The target is a RelE/StbE family addiction module toxin from Clostridia.

Target sequence: MPNIIYTKKAKKSIQSLDIGVKDRVKDGIEKIPFGDIKKLQGYSNLYRLRIGDYRVIYQIEHDTIVIDAVLPRGEAYKGL

Starting nanobody, numbered sequentially along the chain: QVQLVESGGGMVQPGGSLRLSCAASGFTFSKYIMSWVRRAPGKGPEWVSTIYVNPSFTNYADSVKGRFTISRDNAKNTLYLQMNSLKPEDTALYYCAAFDSQTGDYHWGQGTQVTVSS

The two are predicted to dock like this:
């Protein structure tokens, strides 16, 4: 397993999710970088993974994956 | 230009083994996250396994854990998938994929067919 680090914001968001959504989000994170991904413009190493009605904002640095945020669809990302 | 060429597919009986290879060129192979993805008849793409830049970091779909092993030889620019205890459900076109961190897209090979049948 690569090293996966969650920010405090991301941990809080994940803990607030219904258990079915939480399981789907965790499953998707384990497959990074596979999935419905896009690189976010204006950042050198920031990506969005879509899982249903949610987006996981993450970075990849060498062998470390940093989960910055988990946002519902339509919510603007303002975390960096 | 990025090229990925899969090989090693074929027809095998249930319980058999195959080793897939993916020869890579046109990029610095050792710096890329590499994956195997398969497409079974009548189904969409299914993620199989990923190997990271540190080859000790690997991950597998639940359906293949304990039976498949992903590996890489950075000196030969080659990705491998050792497939043991094959089942009819493993029948698919298997693709090699390289994750391009600059674009956020994958580069894909053409695939190699694996058929598991009596």
């Amino acid at each position: 397993m690569p090293n996966i680090i969650y920010t405090k914001k991301a941990k809080k968001s994940i803990q607030s999710l219904d258990i079915g959504v939480k399981d789907r989000v965790k499953d998707g994170i384990e497959k990074i970088p596979f999935g419905d991904i896009k690189k976010l413009q204006g950042y050198s190493n920031l990506y969005r993974l879509r899982i249903g009605d949610y987006r996981v904002i993450y970075q990849i640095e060498h062998d470390t994956i940093v989960i910055d945020a988990v946002l519902p669809r339509g919510e603007a990302y303002k975390g960096l | 230009q990025v090229q990925l060429v899969e090989s090693g597919g074929g027809m095998v009986q249930p319980g058999g083994s195959l080793r897939l290879s993916c020869a890579a060129s046109g990029f610095t192979f050792s710096k890329y996250i590499m994956s195997w993805v398969r497409r079974a008849p009548g189904k969409g793409p299914e993620w199989v396994s990923t190997i990271y830049v540190n080859p000790s970091f690997t991950n597998y779909a639940d359906s293949v854990k304990g039976r498949f092993t992903i590996s890489r030889d950075n000196a030969k620019n080659t990705l491998y998938l050792q497939m043991n205890s094959l089942k009819p459900e493993d029948t698919a076109l298997y693709y090699c994929a390289a994750f391009d961190s600059q674009t956020g897209d994958y580069h894909w090979g053409q695939g190699t067919q694996v058929t598991v049948s009596s």

Every structure and binding outcome described here is a computational prediction, not a measurement.

## F99->L/G104->A in CDR3

The nanobody variant F99->L/G104->A is predicted to bind far worse than the starting design, which remains the baseline, the best design so far. In that design, F99 rests against target residues P33, I37, Y47 and I60, while G104 only grazes the target's I37, K39 and Y47.

The variant cannot be placed on the target with confidence. Leucine may fill the hydrophobic patch less well, or alanine may crowd a tight spot, but the paired replacements leave the cause open.

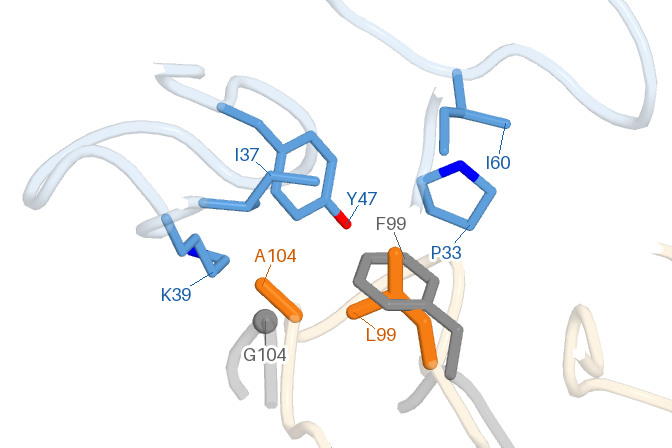
F99->L/G104->A, with old side chains in gray, new ones in orange, and target residues P33, I37, K39, Y47 and I60 in blue. Throughout, dashed lines are the polar contacts of just the one model drawn; only those that persist from model to model count as bonds in the text.

## N59->W in CDR2

With N59->W, the nanobody is predicted to bind worse. The baseline's asparagine lies against target M1 and forms a hydrogen bond to the backbone of target E30. No reliable binding arrangement emerges for tryptophan, whose large ring is probably a poor substitute for a compact, well-placed amide.

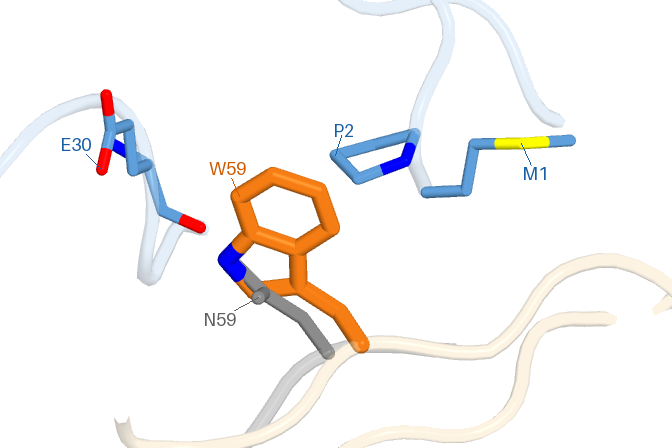
N59->W beside target residues M1, P2 and E30.

## F57->M in CDR2

The replacement F57->M leaves predicted binding about the same. Phenylalanine touches the target's M1, P2 and D63, and methionine keeps P2 and D63 while letting go of M1. A flexible hydrophobic chain seems to be an adequate stand-in for the ring, but with nothing gained, F57 stays.

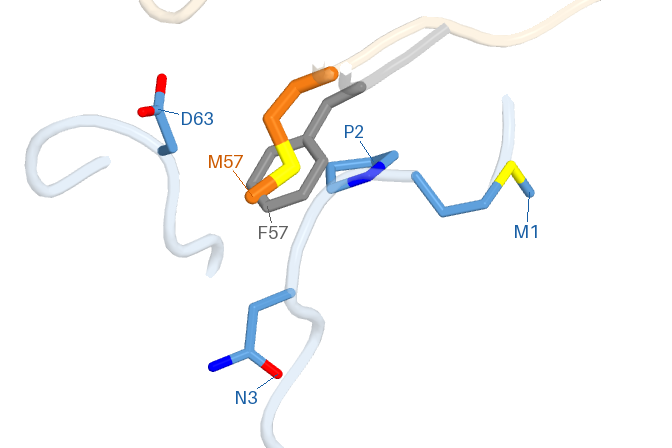
F57->M with target residues M1, P2, N3 and D63.

## V53->I/N59->D in CDR2

Combining V53->I/N59->D gives a variant that is predicted to bind worse. In the baseline, the backbone of V53 hydrogen-bonds to target D63, and N59 contacts target M1 and E30. The variant's position is too uncertain to read new contacts from.

Aspartate lacks asparagine's side-chain hydrogen bond donor and brings a negative charge near target E30. That could account for the loss, although the larger isoleucine may also contribute.

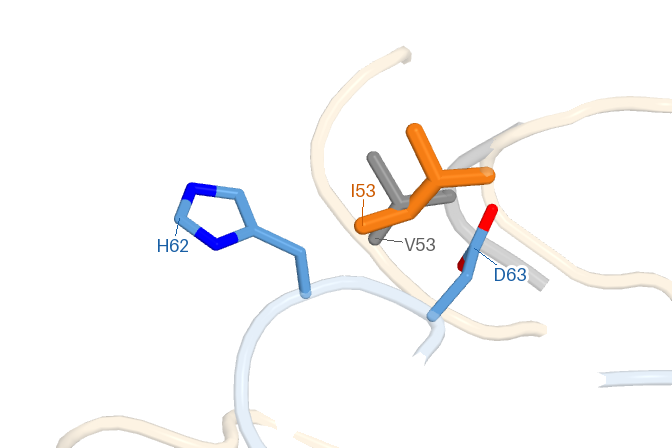
The V53->I replacement near target residues H62 and D63.

## Y52->W in CDR2

The Y52->W variant is predicted to bind better and becomes the new baseline. Tyrosine touches target P2 and hydrogen-bonds to the backbone of target I32. Tryptophan gives up that bond but spreads across the target's P2, P33, D63 and I65. Covering more of this largely nonpolar surface appears to be worth more than the hydrogen bond.

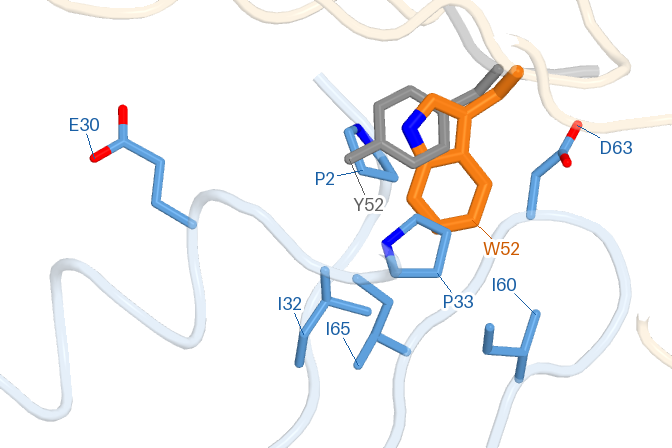
Y52->W among target residues including P2, I32, P33, D63 and I65.

## Y106->N in CDR3

Y106->N is predicted to bind about as well as the baseline, which now carries W52. Tyrosine lies against target P33 and F34 and hydrogen-bonds to the backbone of both, whereas asparagine retains only the bond to P33.

Elsewhere, the nanobody's W108 picks up target F34, while W52 loses target P33 and F99 loses target I37. The gains and losses may roughly cancel, and Y106 is kept.

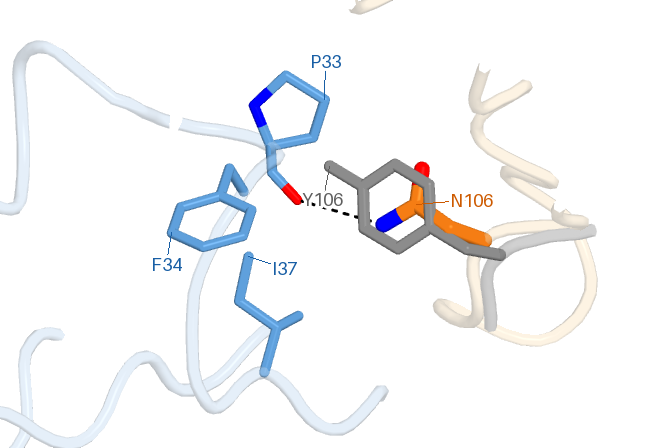
Y106->N next to target residues P33, F34 and I37.

## G104->Y in CDR3

With G104->Y, the nanobody is predicted to bind far worse. Glycine only brushes the target's I37, K39 and Y47, and the tyrosine variant yields no trustworthy complex. Light contact does not necessarily mean spare room: the loop may pass too close to the target to accept a ring, or it may need glycine's backbone flexibility.

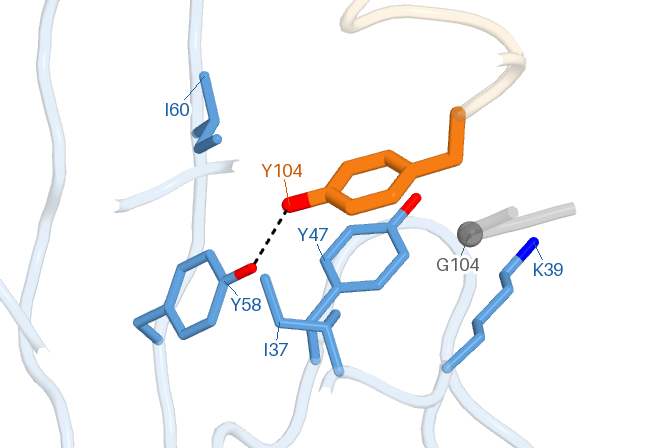
G104->Y with target residues I37, K39, Y47, Y58 and I60.

## N59->I in CDR2

The N59->I variant is predicted to bind worse. Isoleucine touches target P2 in place of M1, and its hydrocarbon side chain cannot reproduce the hydrogen bond to the target's E30 backbone. The nanobody's W52 also loses contact with target P33. Together with the tryptophan and aspartate variants, this suggests that position 59 suits a compact hydrogen bond donor.

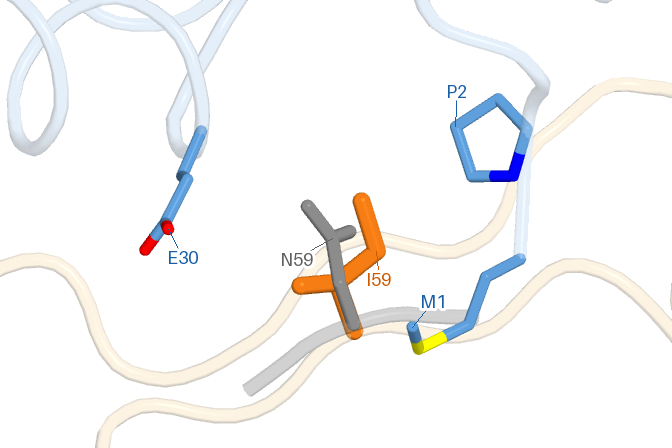
N59->I alongside target residues M1, P2 and E30.

## Y106->F in CDR3

Predicted binding is essentially unchanged by Y106->F, so the baseline stands. Without the hydroxyl, the hydrogen bonds to target P33 and F34 disappear, and the ring no longer makes any consistent contact with the target.

Shifts along the loop may compensate. S101 meets target I60 and the G104 backbone bonds to target Y47, although S101 loses its bond to target K39 and W52 its contact with target P33.

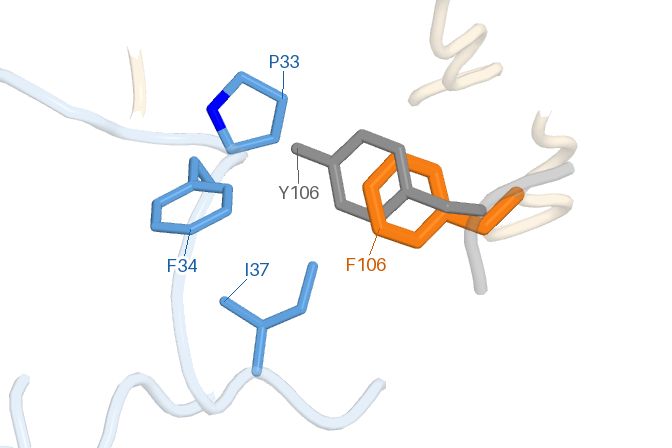
Y106->F near target residues P33, F34 and I37.

## Y106->V in CDR3

A nanobody carrying Y106->V is predicted to bind worse. Valine keeps none of tyrosine's contacts with target P33 and F34, and the backbone bond from S101 to target K39 is lost too. Phenylalanine gives up these same contacts, but with the short, branched valine no new ones appear elsewhere, which may explain the difference.

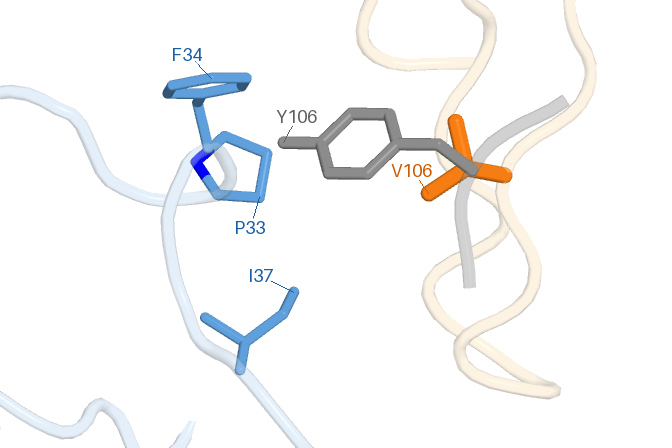
Y106->V with target residues P33, F34 and I37.

## S101->G in CDR3

The S101->G variant is predicted to bind much like the baseline. Serine hydrogen-bonds to target K39 and Y47 through its backbone, and glycine makes the same bonds. The side chain therefore seems to add little in this setting. S101 stays in place.

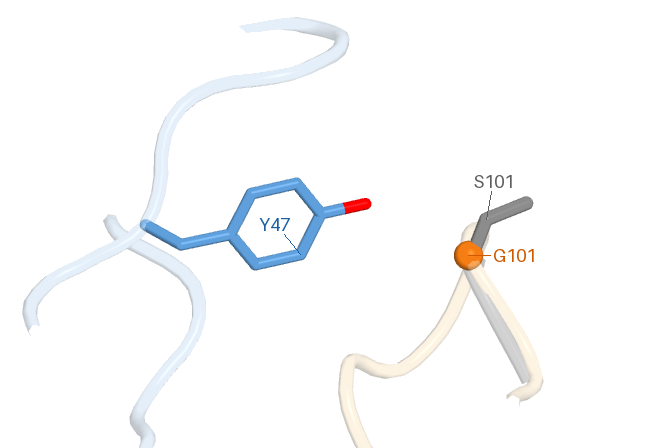
S101->G beside target residue Y47.

## N54->D in CDR2

N54->D makes no clear difference to predicted binding and is not carried forward. Both residues use their backbone to hydrogen-bond to target D63. A negative charge near another aspartate might be expected to hurt, but this main-chain contact appears to tolerate it.

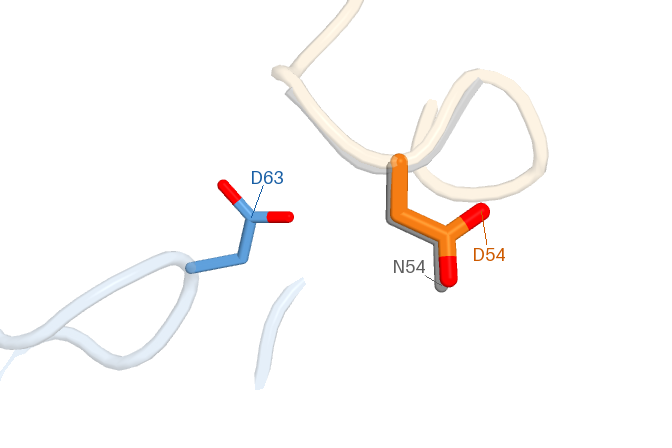
N54->D beside target residue D63.

## Y106->L in CDR3

After Y106->L, the nanobody is predicted to bind worse. Leucine still touches target F34, but it loses tyrosine's contact with target P33 and the hydrogen bonds to the target backbone. The nanobody's F99 also parts from target I37. As with valine, a purely aliphatic side chain seems a poor match for a site that offers polar backbone groups.

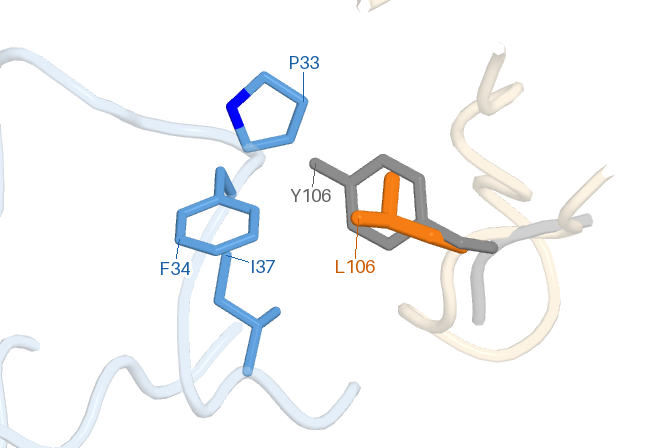
Y106->L alongside target residues P33, F34 and I37.

## Y106->R in CDR3

The Y106->R variant is predicted to bind better, so R106 joins W52 in the baseline. Arginine preserves the hydrogen bond to the backbone of target P33 and trades packing against target P33 and F34 for target I37. Its long chain and polar tip plausibly let it pack and donate a hydrogen bond at once.

Other shifts may matter too. S101 gains target I60 and the G104 backbone bonds to target Y47, while W52 leaves target P33 and both S101 and Q102 lose their backbone bonds to target K39.

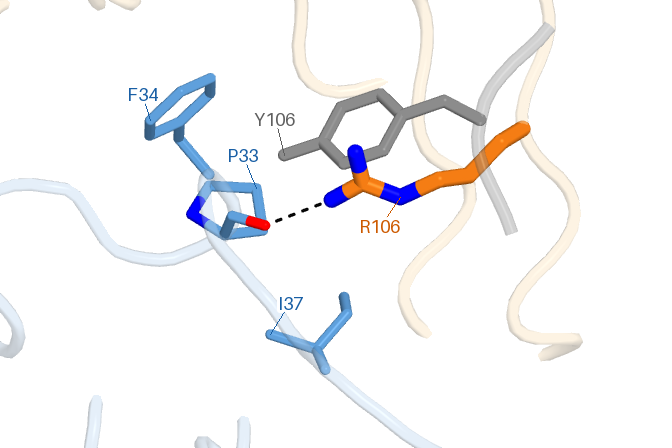
Y106->R next to target residues P33, F34 and I37.

## W52->L in CDR2

Against the updated baseline, W52->L is predicted to bind far worse. Leucine holds on to target P2 and D63 but no longer reaches target I65, and the neighboring V53 loses its backbone bond to target D63.

New contacts form between I33 and target I60, N54 and target D63, and F57 and target N3. They apparently cannot make up for tryptophan's broad ring and the lost bond.

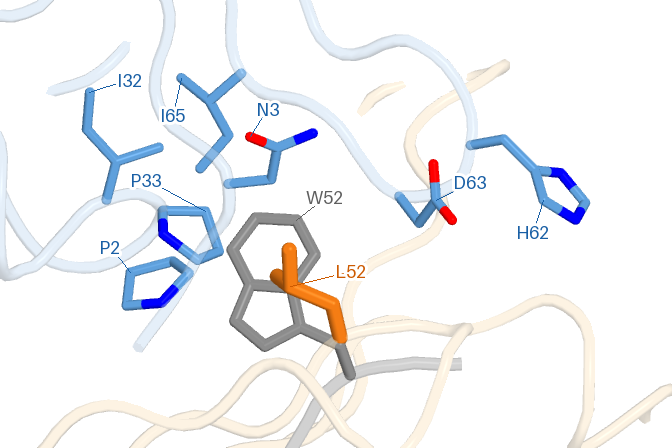
W52->L among target residues including P2, N3, D63 and I65.

## W52->H in CDR2

With W52->H, the design is predicted to bind far worse. Tryptophan spans the target's P2, D63 and I65, while the histidine variant has no dependable placement to compare. Histidine is aromatic but smaller and more polar, so the results at this position suggest a need for a large nonpolar ring surface.

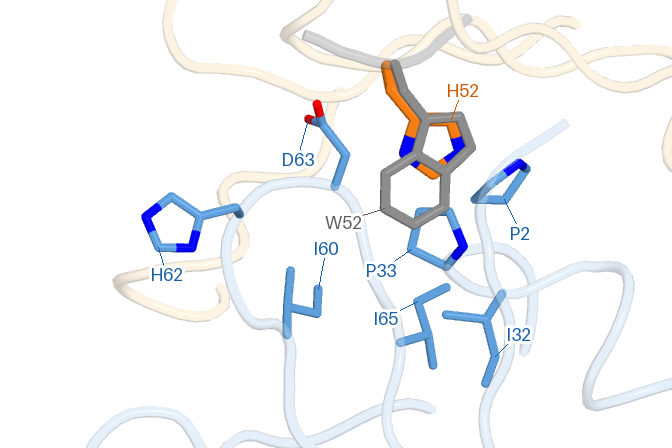
W52->H with target residues including P2, P33, D63 and I65.

## I33->L in CDR1

The replacement I33->L produces a variant that is predicted to bind worse. Both side chains rest against target P33, so the contacts do not explain the drop. The two residues differ only in branching, which may subtly affect the fit.

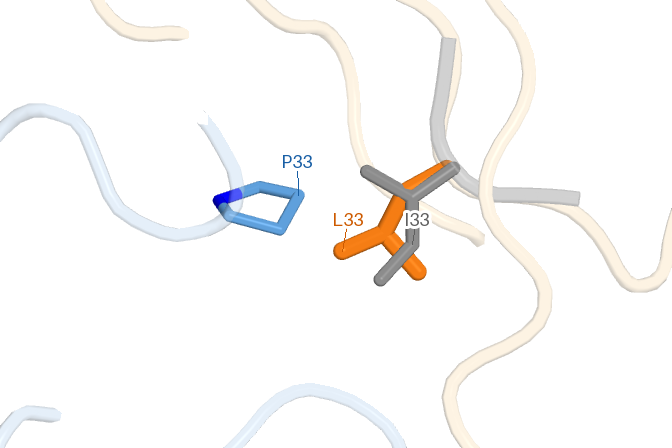
The nanobody's I33->L beside the target's P33.

## G104->A in CDR3

On its own, G104->A is predicted to bind worse than the baseline. Alanine touches target K39 and Y47, and Q102 regains its backbone bond to target K39, but glycine's backbone bond to target Y47 is lost. Considering the tyrosine variant as well, the loop seems to sit best with no side chain here, even when one adds contacts.

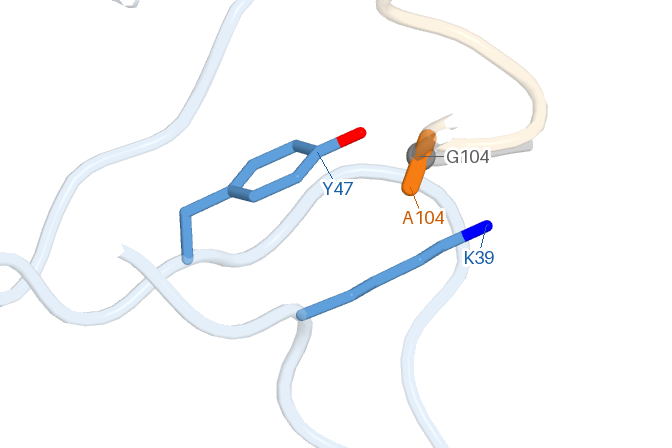
G104->A near target residues K39 and Y47.

## V53->L/F57->N in CDR2

Together, V53->L/F57->N give a variant that is predicted to bind better, and both replacements enter the baseline. Leucine keeps valine's backbone bond to target D63 and also packs against that residue. Asparagine retains phenylalanine's contacts with target M1 and P2, and turns simple contact with target D63 into a hydrogen bond.

An amide is a natural partner for a carboxylate, and leucine may make the fit snugger. Neither replacement is tested alone, so the credit belongs to the pair.

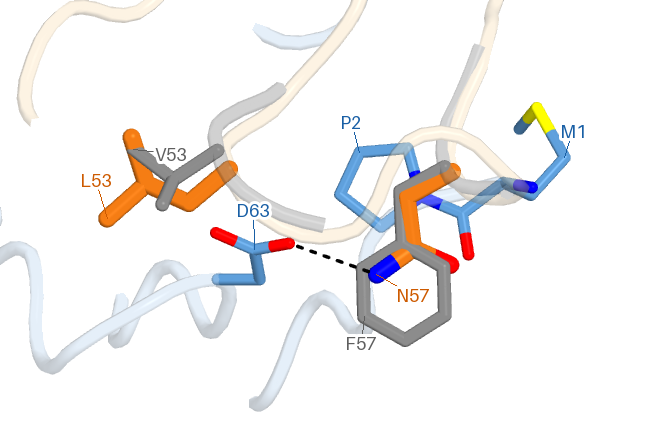
V53->L/F57->N with target residues M1, P2 and D63.

## The resulting design

The best design overall carries Y52->W/V53->L/F57->N/Y106->R and is predicted to bind far better than the starting nanobody, with a confidently modelled interface.

Final sequence: QVQLVESGGGMVQPGGSLRLSCAASGFTFSKYIMSWVRRAPGKGPEWVSTIWLNPSNTNYADSVKGRFTISRDNAKNTLYLQMNSLKPEDTALYYCAAFDSQTGDRHWGQGTQVTVSS

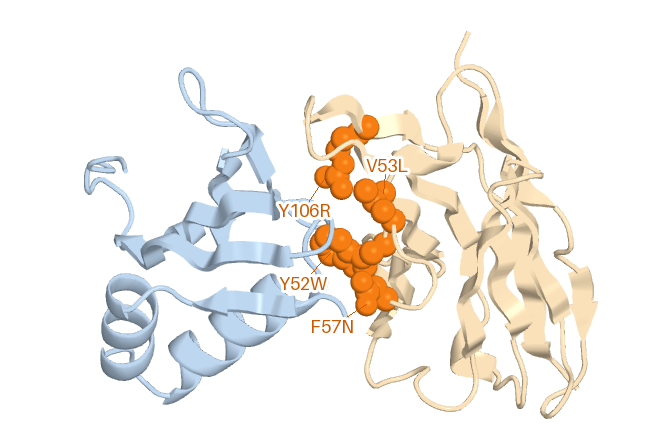
The whole final complex, with the target in pale blue, the nanobody in pale orange, and side chains that differ from the start as orange spheres.

## What this target wants from a binder

In CDR2, the predictions favor tryptophan at 52, which in the final design covers the target's P2, I32, I60, D63 and I65. Around it, the backbones of 53 and 54 bond to target D63, and pairing L53 with N57 engages that aspartate further. Position 59 does best as asparagine, donating a hydrogen bond to the target's E30 backbone.

In CDR3, they favor glycine at 104, next to target Y47, and arginine at 106, reaching target P33 and I37. F99 covers the target's P33, I37 and Y47, though it is never replaced alone. In CDR1, isoleucine is preferred to leucine at 33. Framework residues V37, P45 and W47 gather around target F34, but their importance is untested.

Some backbone-mediated contacts leave room for variation, with glycine tolerated at 101 and aspartate at 54. The predictions argue against leucine or histidine at 52, tryptophan or isoleucine at 59, valine or leucine at 106, and adding even a small side chain at 104.